# Reading an antibody interface on a DUF4160 protein

A helix-borne tryptophan, among nonpolar and acidic neighbours, marks this site on a DUF4160 domain-containing protein from Bacteroidota. The binder is an antibody Fv. All structures and outcomes here come from computer prediction, not measurement.

Target: MFSYALLEPGCYYLIQEKENAPLMMVHISVASDYCMYVCKYGEEEVMEWKKKTDPIFDIIELLSDNVVRDWQEVYNSTQDTYDYEEDEE

Starting design: VH: QVQLVESGGGLIQPGGSLRLSCAVSGFTFYNKIMTWVRQAPGKGLEWVSVILLFNKKNYADSVVGRFTISRDNSKNTLYLQMNSLRAEDTAVYYCASNEYWYRHRGVFDYWGQGTLVTVSS VL: DIQMTQSPSTLSASVGDRVTITCRASQSISNDLAWYQQKPGKAPKLLIYDASTLQSGVPSRFSGSGSGTEFTLTISSLQPDDFATYYCQQHNSSFRYTFGQGTKVDIK

The predicted pose of the binder on its target:
Amino acid sequence: MFSYALLEPGCYYLIQEKENAPLMMVHISVASDYCMYVCKYGEEEVMEWKKKTDPIFDIIELLSDNVVRDWQEVYNSTQDTYDYEEDEE
Amino acid sequence: QVQLVESGGGLIQPGGSLRLSCAVSGFTFYNKIMTWVRQAPGKGLEWVSVILLFNKKNYADSVVGRFTISRDNSKNTLYLQMNSLRAEDTAVYYCASNEYWYRHRGVFDYWGQGTLVTVSS
Amino acid sequence: DIQMTQSPSTLSASVGDRVTITCRASQSISNDLAWYQQKPGKAPKLLIYDASTLQSGVPSRFSGSGSGTEFTLTISSLQPDDFATYYCQQHNSSFRYTFGQGTKVDIK
């Protein structure tokens, strides 16, 4: 329904990539004429190239700087003692 | 209809452990930010912990290192593992959530009725 | 963490009174302020978020105002159902929250 072409470089978004999938935060690092380099903050942090035509089921929200900072702080804290032994499974 | 139901509270001695559960129905659980808030008898509300999407977590300073929040999306259940309990942890523990995609994060529009934890010698 | 201070801690009022409760933040939180109502033995209920936006189903006698560091909850004409404790809560920090200490509204 939507596509990566709608996302602006340098911005962070909350998206649903596929119908019924969990929401994730994505960062658009750089864009070329046809592709974007994105960081996807799901279960794992994944960096990959996307075609601008690659589909997105829903674009939920453009995230503000303070919300992004709070997300990053939580992501970083999962690697410290605050995570009570890092939930090893 | 949204329903949050806490369980697992009880009486425990200092230094003991308890695991709280919050069973959730009536909305898409895996897309919610889930939170524990506690209230000591006769006192105000205190935020305890939050779990984000993909099991990312944050804790109040008063509980970090002793409490662990977790979720099981297949069972629509939120958990709080409480270790090294102290008398000051005595409180009613609420689970809470919000409808993420059209509301501000950290505004809690759904609450359970709470479960009492008493830490006493 | 952002400290939230409510005043008064308690107040007594009669049905029909105009009631005003204030909440002060230790730093600017823009309009990221919520108000909750709690009755004895019950969970809190969201009344207002974003300082002034009424939650669905909340009576219009409730109103909120303020921004930055000073916020006010007003009940224009107190009803019997409104005798409860009220809490403010900042949601400026998305994943670390703080509440005011509460304001109990008692029958006079």

Numbering is sequential along each chain. Binder residues carry VH or VL; all others are the target's. Initially, VH L52, VH L53 and VL F95 surround the tryptophan, W71, while VH N31 hydrogen-bonds to the L23 backbone. Each mutant is made from, and compared with, the best so far: the working design.

## Mutant 1

Problem: What do VH Y30->R, VH Y102->W and VL S52->T do?

Solution: The mutant is predicted to bind more tightly and becomes the working design. VH Y102 had no steady contact, but tryptophan reaches L14, L23, I60 and E61, plausibly because its larger ring suits this mostly nonpolar patch. VH R30 trades P22 contact for a hydrogen bond to the N20 backbone; VL T52 stays clear. The pose also shifts, pairing VH K56 with D80 and VH R103 with E61, so credit is uncertain.

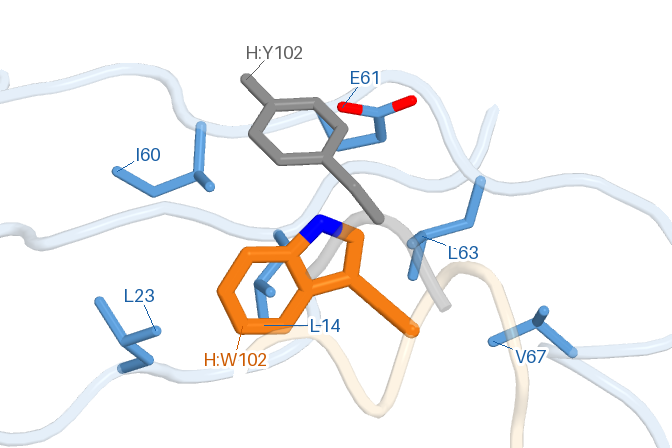
VH Y102->W near L14, L23, I60 and E61, with the old side chain gray, the new orange and the target blue. Each close-up shows one of several predicted models, with close polar atoms joined by dashes; the discussion ignores those that don't recur across predictions.

## Mutant 2

Problem: How do VH K56->I and VH K57->T fare?

Solution: Predicted binding is far weaker, with no reliable placement. VH K56 lay against Y75 and formed a salt bridge with D80; VH K57 formed one with D83. Neutral replacements presumably suit this acidic loop poorly.

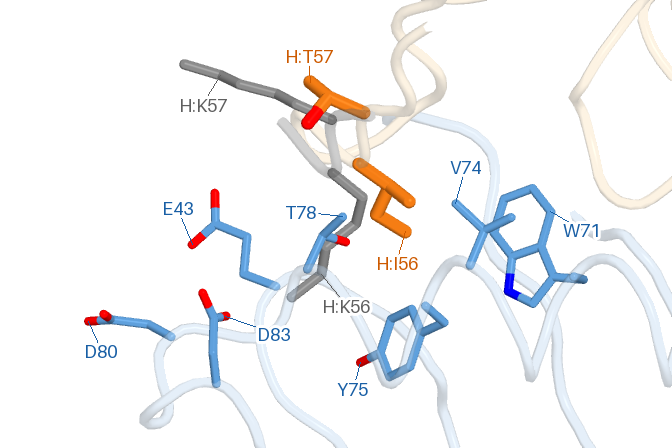
VH K56->I and VH K57->T near Y75, D80 and D83.

## Mutant 3

Problem: What follows from VH N58->K, VL S94->G and VL F95->E?

Solution: By the model, binding is much less likely, and the pose is uncertain. VH N58 only grazed Q79, but VL S94 hydrogen-bonded to E73 and VL F95 covered D70, W71 and V74. Glycine lacks the hydroxyl, and glutamate would replace a ring with negative charge beside D70; either could be costly.

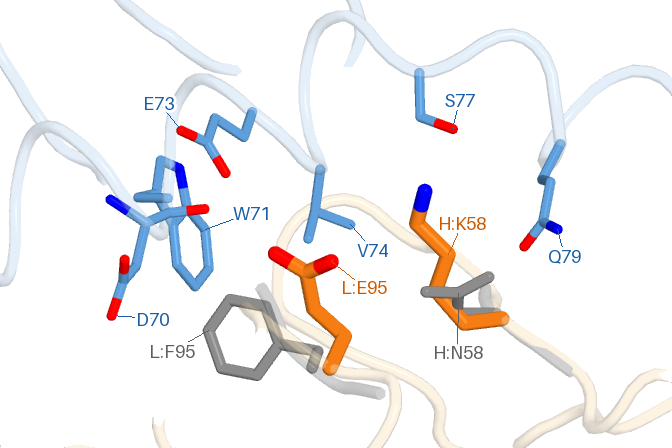
VL F95->E and VH N58->K near D70, W71, V74 and Q79.

## Mutant 4

Problem: What happens with VH K57->T and VH N58->R?

Solution: This pair is predicted to bind far worse, without a dependable pose. Threonine cannot keep the D83 salt bridge, whereas VH N58 had little contact to lose. Suspicion falls on VH K57->T, shared with mutant 2.

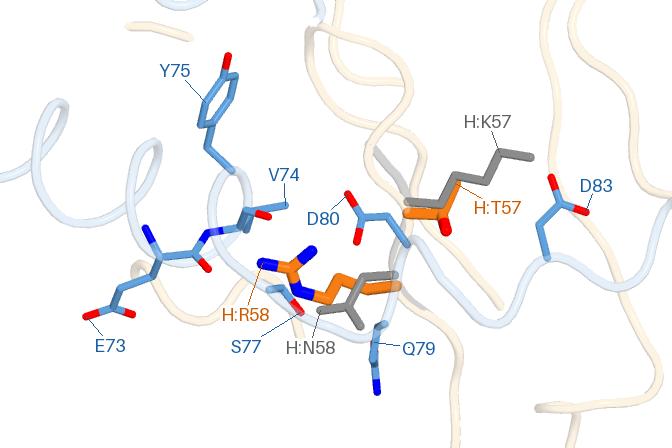
VH N58->R and VH K57->T near Q79, D80 and D83.

## Mutant 5

Problem: How do VH F54->Y, VH N58->Y and VH W101->I compare?

Solution: Weaker binding is predicted, and placement is unsure. VH F54 rested on P22, M24, G42 and E43, VH N58 skimmed Q79, and VH W101 met L14 and W71. Isoleucine may be too small to span that pair, though any of the substitutions could contribute.

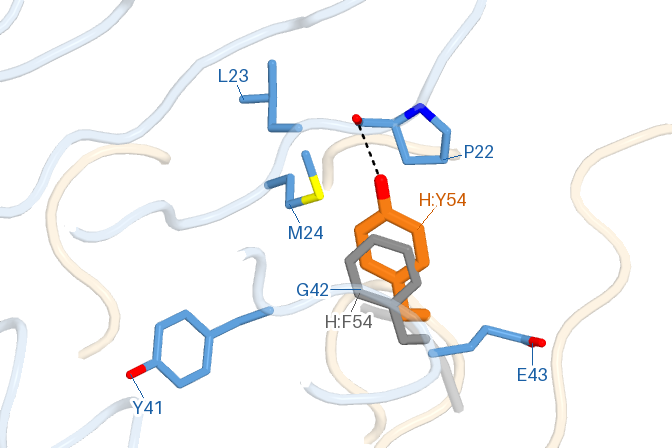
VH F54->Y near P22, M24, G42 and E43.

## Mutant 6

Problem: What do VH R30->T and VH F54->Y do together?

Solution: The model expects better binding, and both are carried forward. VH Y54 keeps the phenylalanine's contacts, so tyrosine alone probably does not explain mutant 5. VH T30 lets go of N20, and VH K56 loses its D80 bridge. These contacts do not explain the gain.

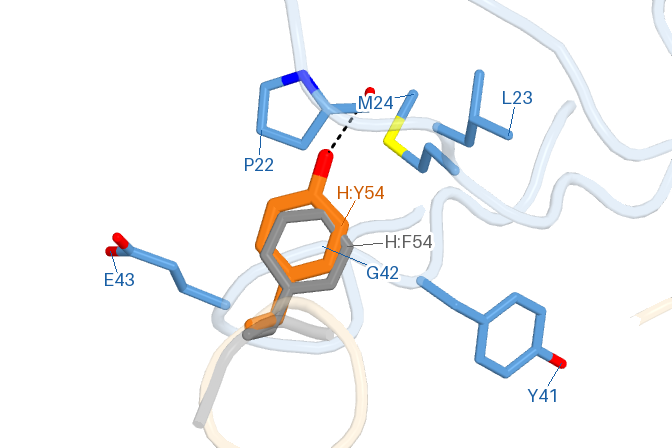
VH F54->Y beside P22, L23, M24, G42 and E43.

## Mutant 7

Problem: What comes of VH L52->V, VH W101->I and VH W102->I?

Solution: The mutant is predicted to bind far more weakly and has no trustworthy pose. VH L52 touched W71 and V74, while the tryptophans covered L14, L23, I60, E61 and W71. Every replacement is hydrophobic but smaller, suggesting that this surface needs bulk.

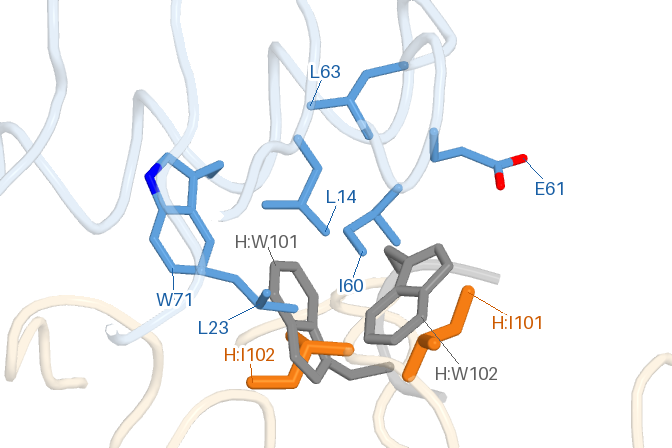
VH W102->I and VH W101->I near L14, L23, I60 and W71.

## Mutant 8

Problem: How do VH K32->Q, VH N58->R and VH R103->K fare?

Solution: Tighter binding is predicted, making this the working design. VH position 32 stays out of contact. VH R58 brushes E73 and S77 as well as V74 and Q79, and VH K103 touches E61 without the former salt bridge. VH K56 gains V74 and VH R105 gains N66. No single cause stands out, but arginine's tolerance here further implicates VH K57->T in mutant 4.

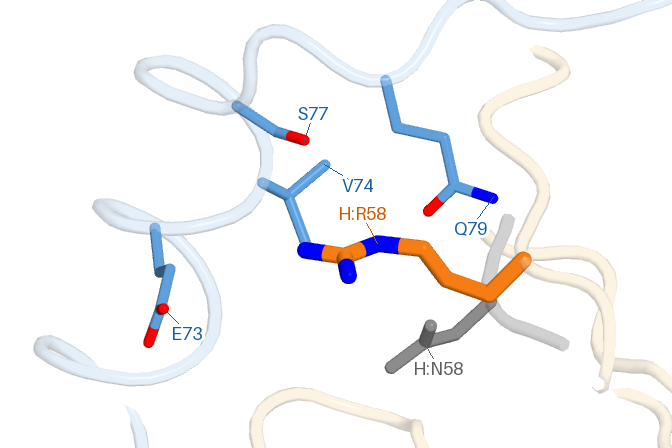
VH N58->R near E73, V74, S77 and Q79.

## Mutant 9

Problem: What is the effect of VH K57->T, VH R105->N and VL F95->N?

Solution: The model rates binding much less likely. VH T57 loses the D83 bridge and merely grazes V74. VH R105 lay along N66 and V67 and paired with D70, despite nearby R69; asparagine keeps only a hydrogen bond to D70. VL N95 abandons D70, W71 and V74, and the bond from VL S94 to E73 disappears. Short polar groups seem poor substitutes for charge and nonpolar cover.

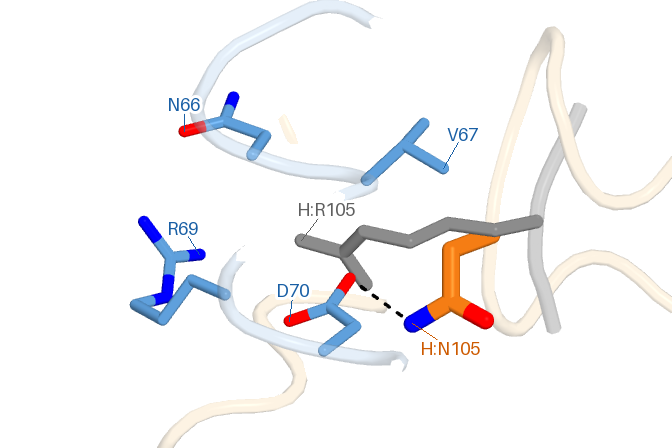
VH R105->N near N66, V67, R69 and D70.

## Mutant 10

Problem: What do VH T30->W and VL S94->R do?

Solution: Predicted binding is far worse, with no settled pose. VH T30 touched P22 in the working design, and VL S94 sat against D70 and E73, hydrogen-bonding to the latter. Both replacements may crowd the interface, and arginine could also be repelled by R69.

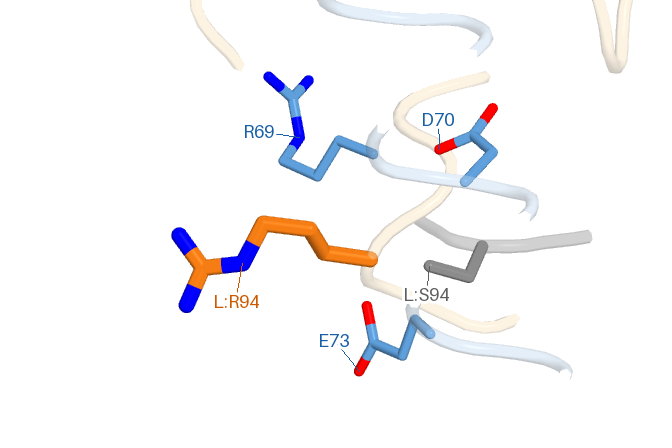
VL S94->R near R69, D70 and E73.

## Mutant 11

Problem: What follows from VH Y54->W, VL S94->D and VL R96->G?

Solution: Much weaker binding is expected, and the model cannot place the antibody reliably. In the working design, VH Y54 hydrogen-bonds to the L23 backbone, which tryptophan may not manage. Aspartate at VL 94 would face acidic D70 and E73, a likely repulsion. VL R96 only skimmed Q79, though glycine could loosen its loop.

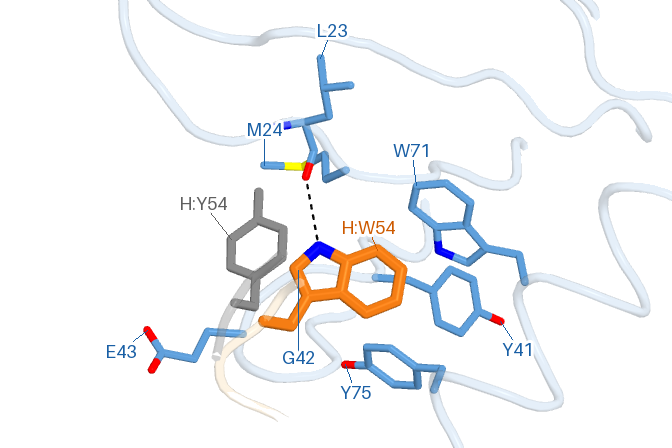
VH Y54->W near L23, M24, G42 and E43.

## Mutant 12

Problem: How do VH Y54->D and VL S93->P compare?

Solution: Binding becomes far less likely by the model, and the pose is doubtful. Aspartate removes the ring lying across P22, L23 and M24 and would bring negative charge near E43. VL S93 had no steady contact, but proline might distort the loop carrying VL S94 and VL F95.

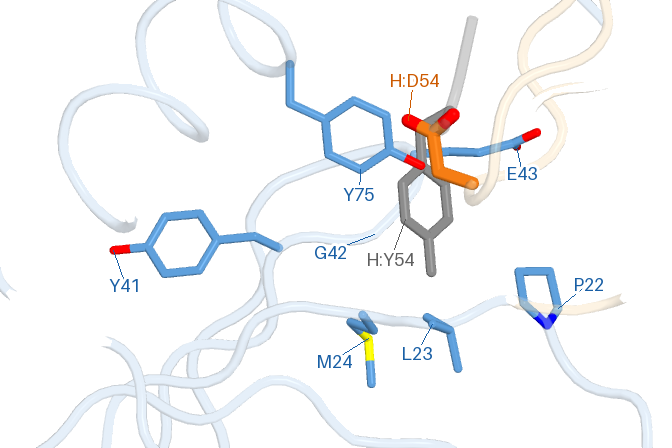
VH Y54->D near P22, L23, M24 and E43.

## Mutant 13

Problem: What happens with VH K56->M, VH W102->I and VH R105->N?

Solution: The mutant is predicted to bind much worse, with no credible placement. Methionine cannot donate the hydrogen bond VH K56 made to the E43 backbone, isoleucine offers less cover for L14, L23 and I60, and asparagine cannot form the D70 salt bridge. Their separate costs are unknown.

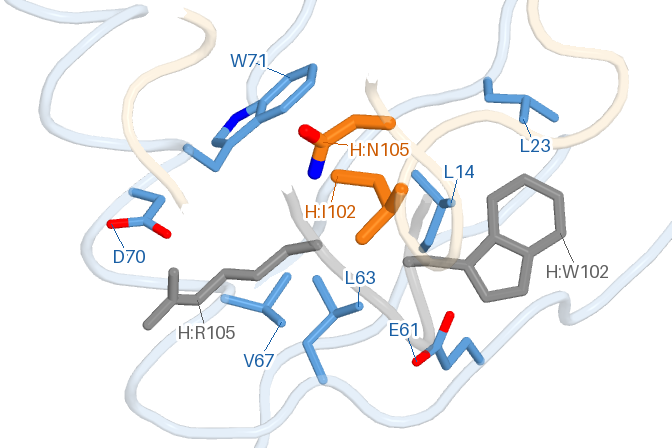
VH W102->I and VH R105->N near L14, L23, V67 and D70.

## Mutant 14

Problem: What do VH K57->R, VH R58->K and VH Y100->E do?

Solution: They are predicted to tighten binding and enter the working design. VH K58 forms a salt bridge with E73, which arginine only brushed, and VL S94 gains a hydrogen bond to the D70 backbone. These plausibly outweigh the losses: VH R57 stays positive but only grazes D83, and VH Y54 loses side-chain packing with L23 and M24. VH position 100 remains out of contact.

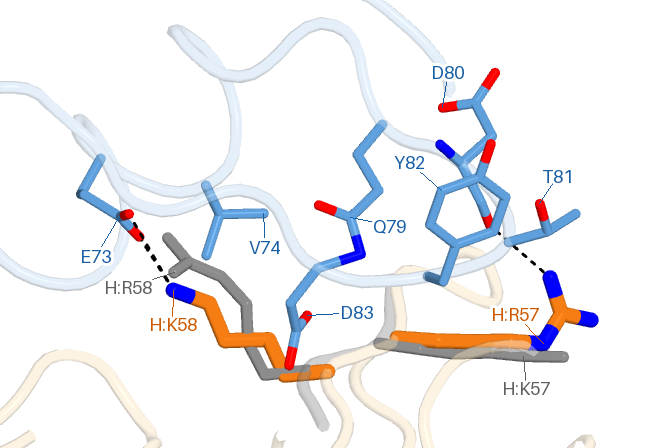
VH R58->K and VH K57->R near E73, Q79, D80 and D83.

## Mutant 15

Problem: How do VH F29->L, VH T30->R and VH K58->R fare?

Solution: The model predicts weaker binding. VH R58 gives up the E73 bridge and VH W102 loses L23, although VH R30 bonds to the N20 backbone and VH R57 bridges to D83. VH position 29 touches the target in neither form. The result fits a preference for lysine at VH 58 without isolating it.

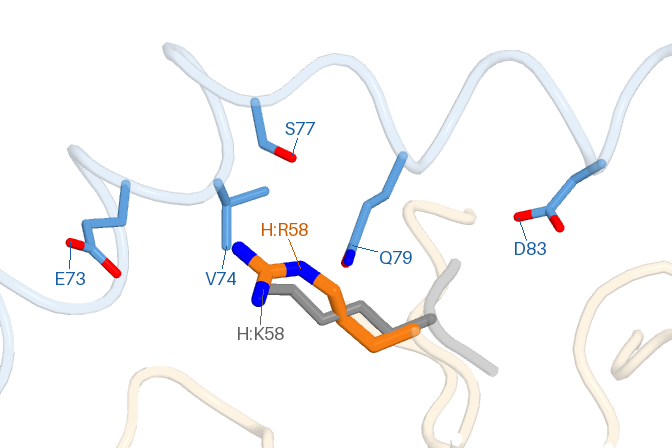
VH K58->R near E73, V74, S77 and Q79.

## What this target wants

Mutant 14 is the best overall, combining the changes retained from mutants 1, 6 and 8 with its own. It is predicted to bind far better than the start, with a confidently modelled interface.

Final design: VH: QVQLVESGGGLIQPGGSLRLSCAVSGFTFTNQIMTWVRQAPGKGLEWVSVILLYNKRKYADSVVGRFTISRDNSKNTLYLQMNSLRAEDTAVYYCASNEEWWKHRGVFDYWGQGTLVTVSS VL: DIQMTQSPSTLSASVGDRVTITCRASQSISNDLAWYQQKPGKAPKLLIYDATTLQSGVPSRFSGSGSGTEFTLTISSLQPDDFATYYCQQHNSSFRYTFGQGTKVDIK

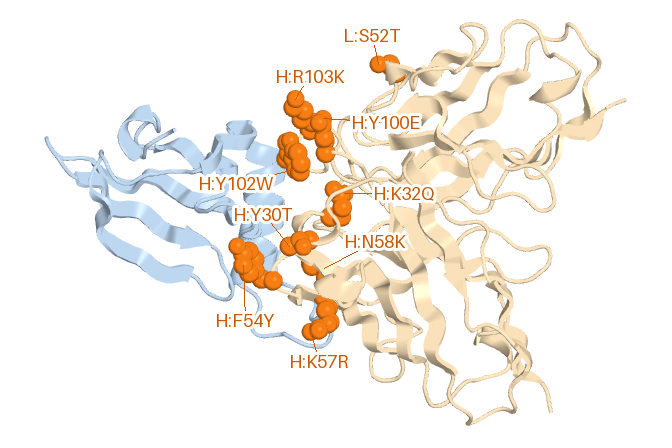
The final complex, target pale blue and binder pale orange, with side chains that differ from the start as orange spheres.

Because substitutions always come in groups, each positional preference is an inference. The predictions favor bulky nonpolar cover at the centre: VH L52, VH L53, VH W101 and VL F95 around W71, and VH W102 across L14, L23 and I60. VH 54 suits tyrosine or phenylalanine, with VH Y54 and VH N31 both bonding to the L23 backbone.

Around this core, they favor positive side chains facing acidic ones: VH K56 at D80, VH K58 at E73, VH R105 at D70, and lysine or arginine at VH 57 near D83 and at VH 103 near E61. Small polar residues suit VL 94, where serine bonds to D70 and E73, and VH 30, where threonine touches P22.

The changes to avoid, by these predictions, are shrinking the central aromatics, neutralizing VH 56, 57 or 105, adding bulk at VL 94, and placing acidic residues at VH 54, VL 94 or VL 95.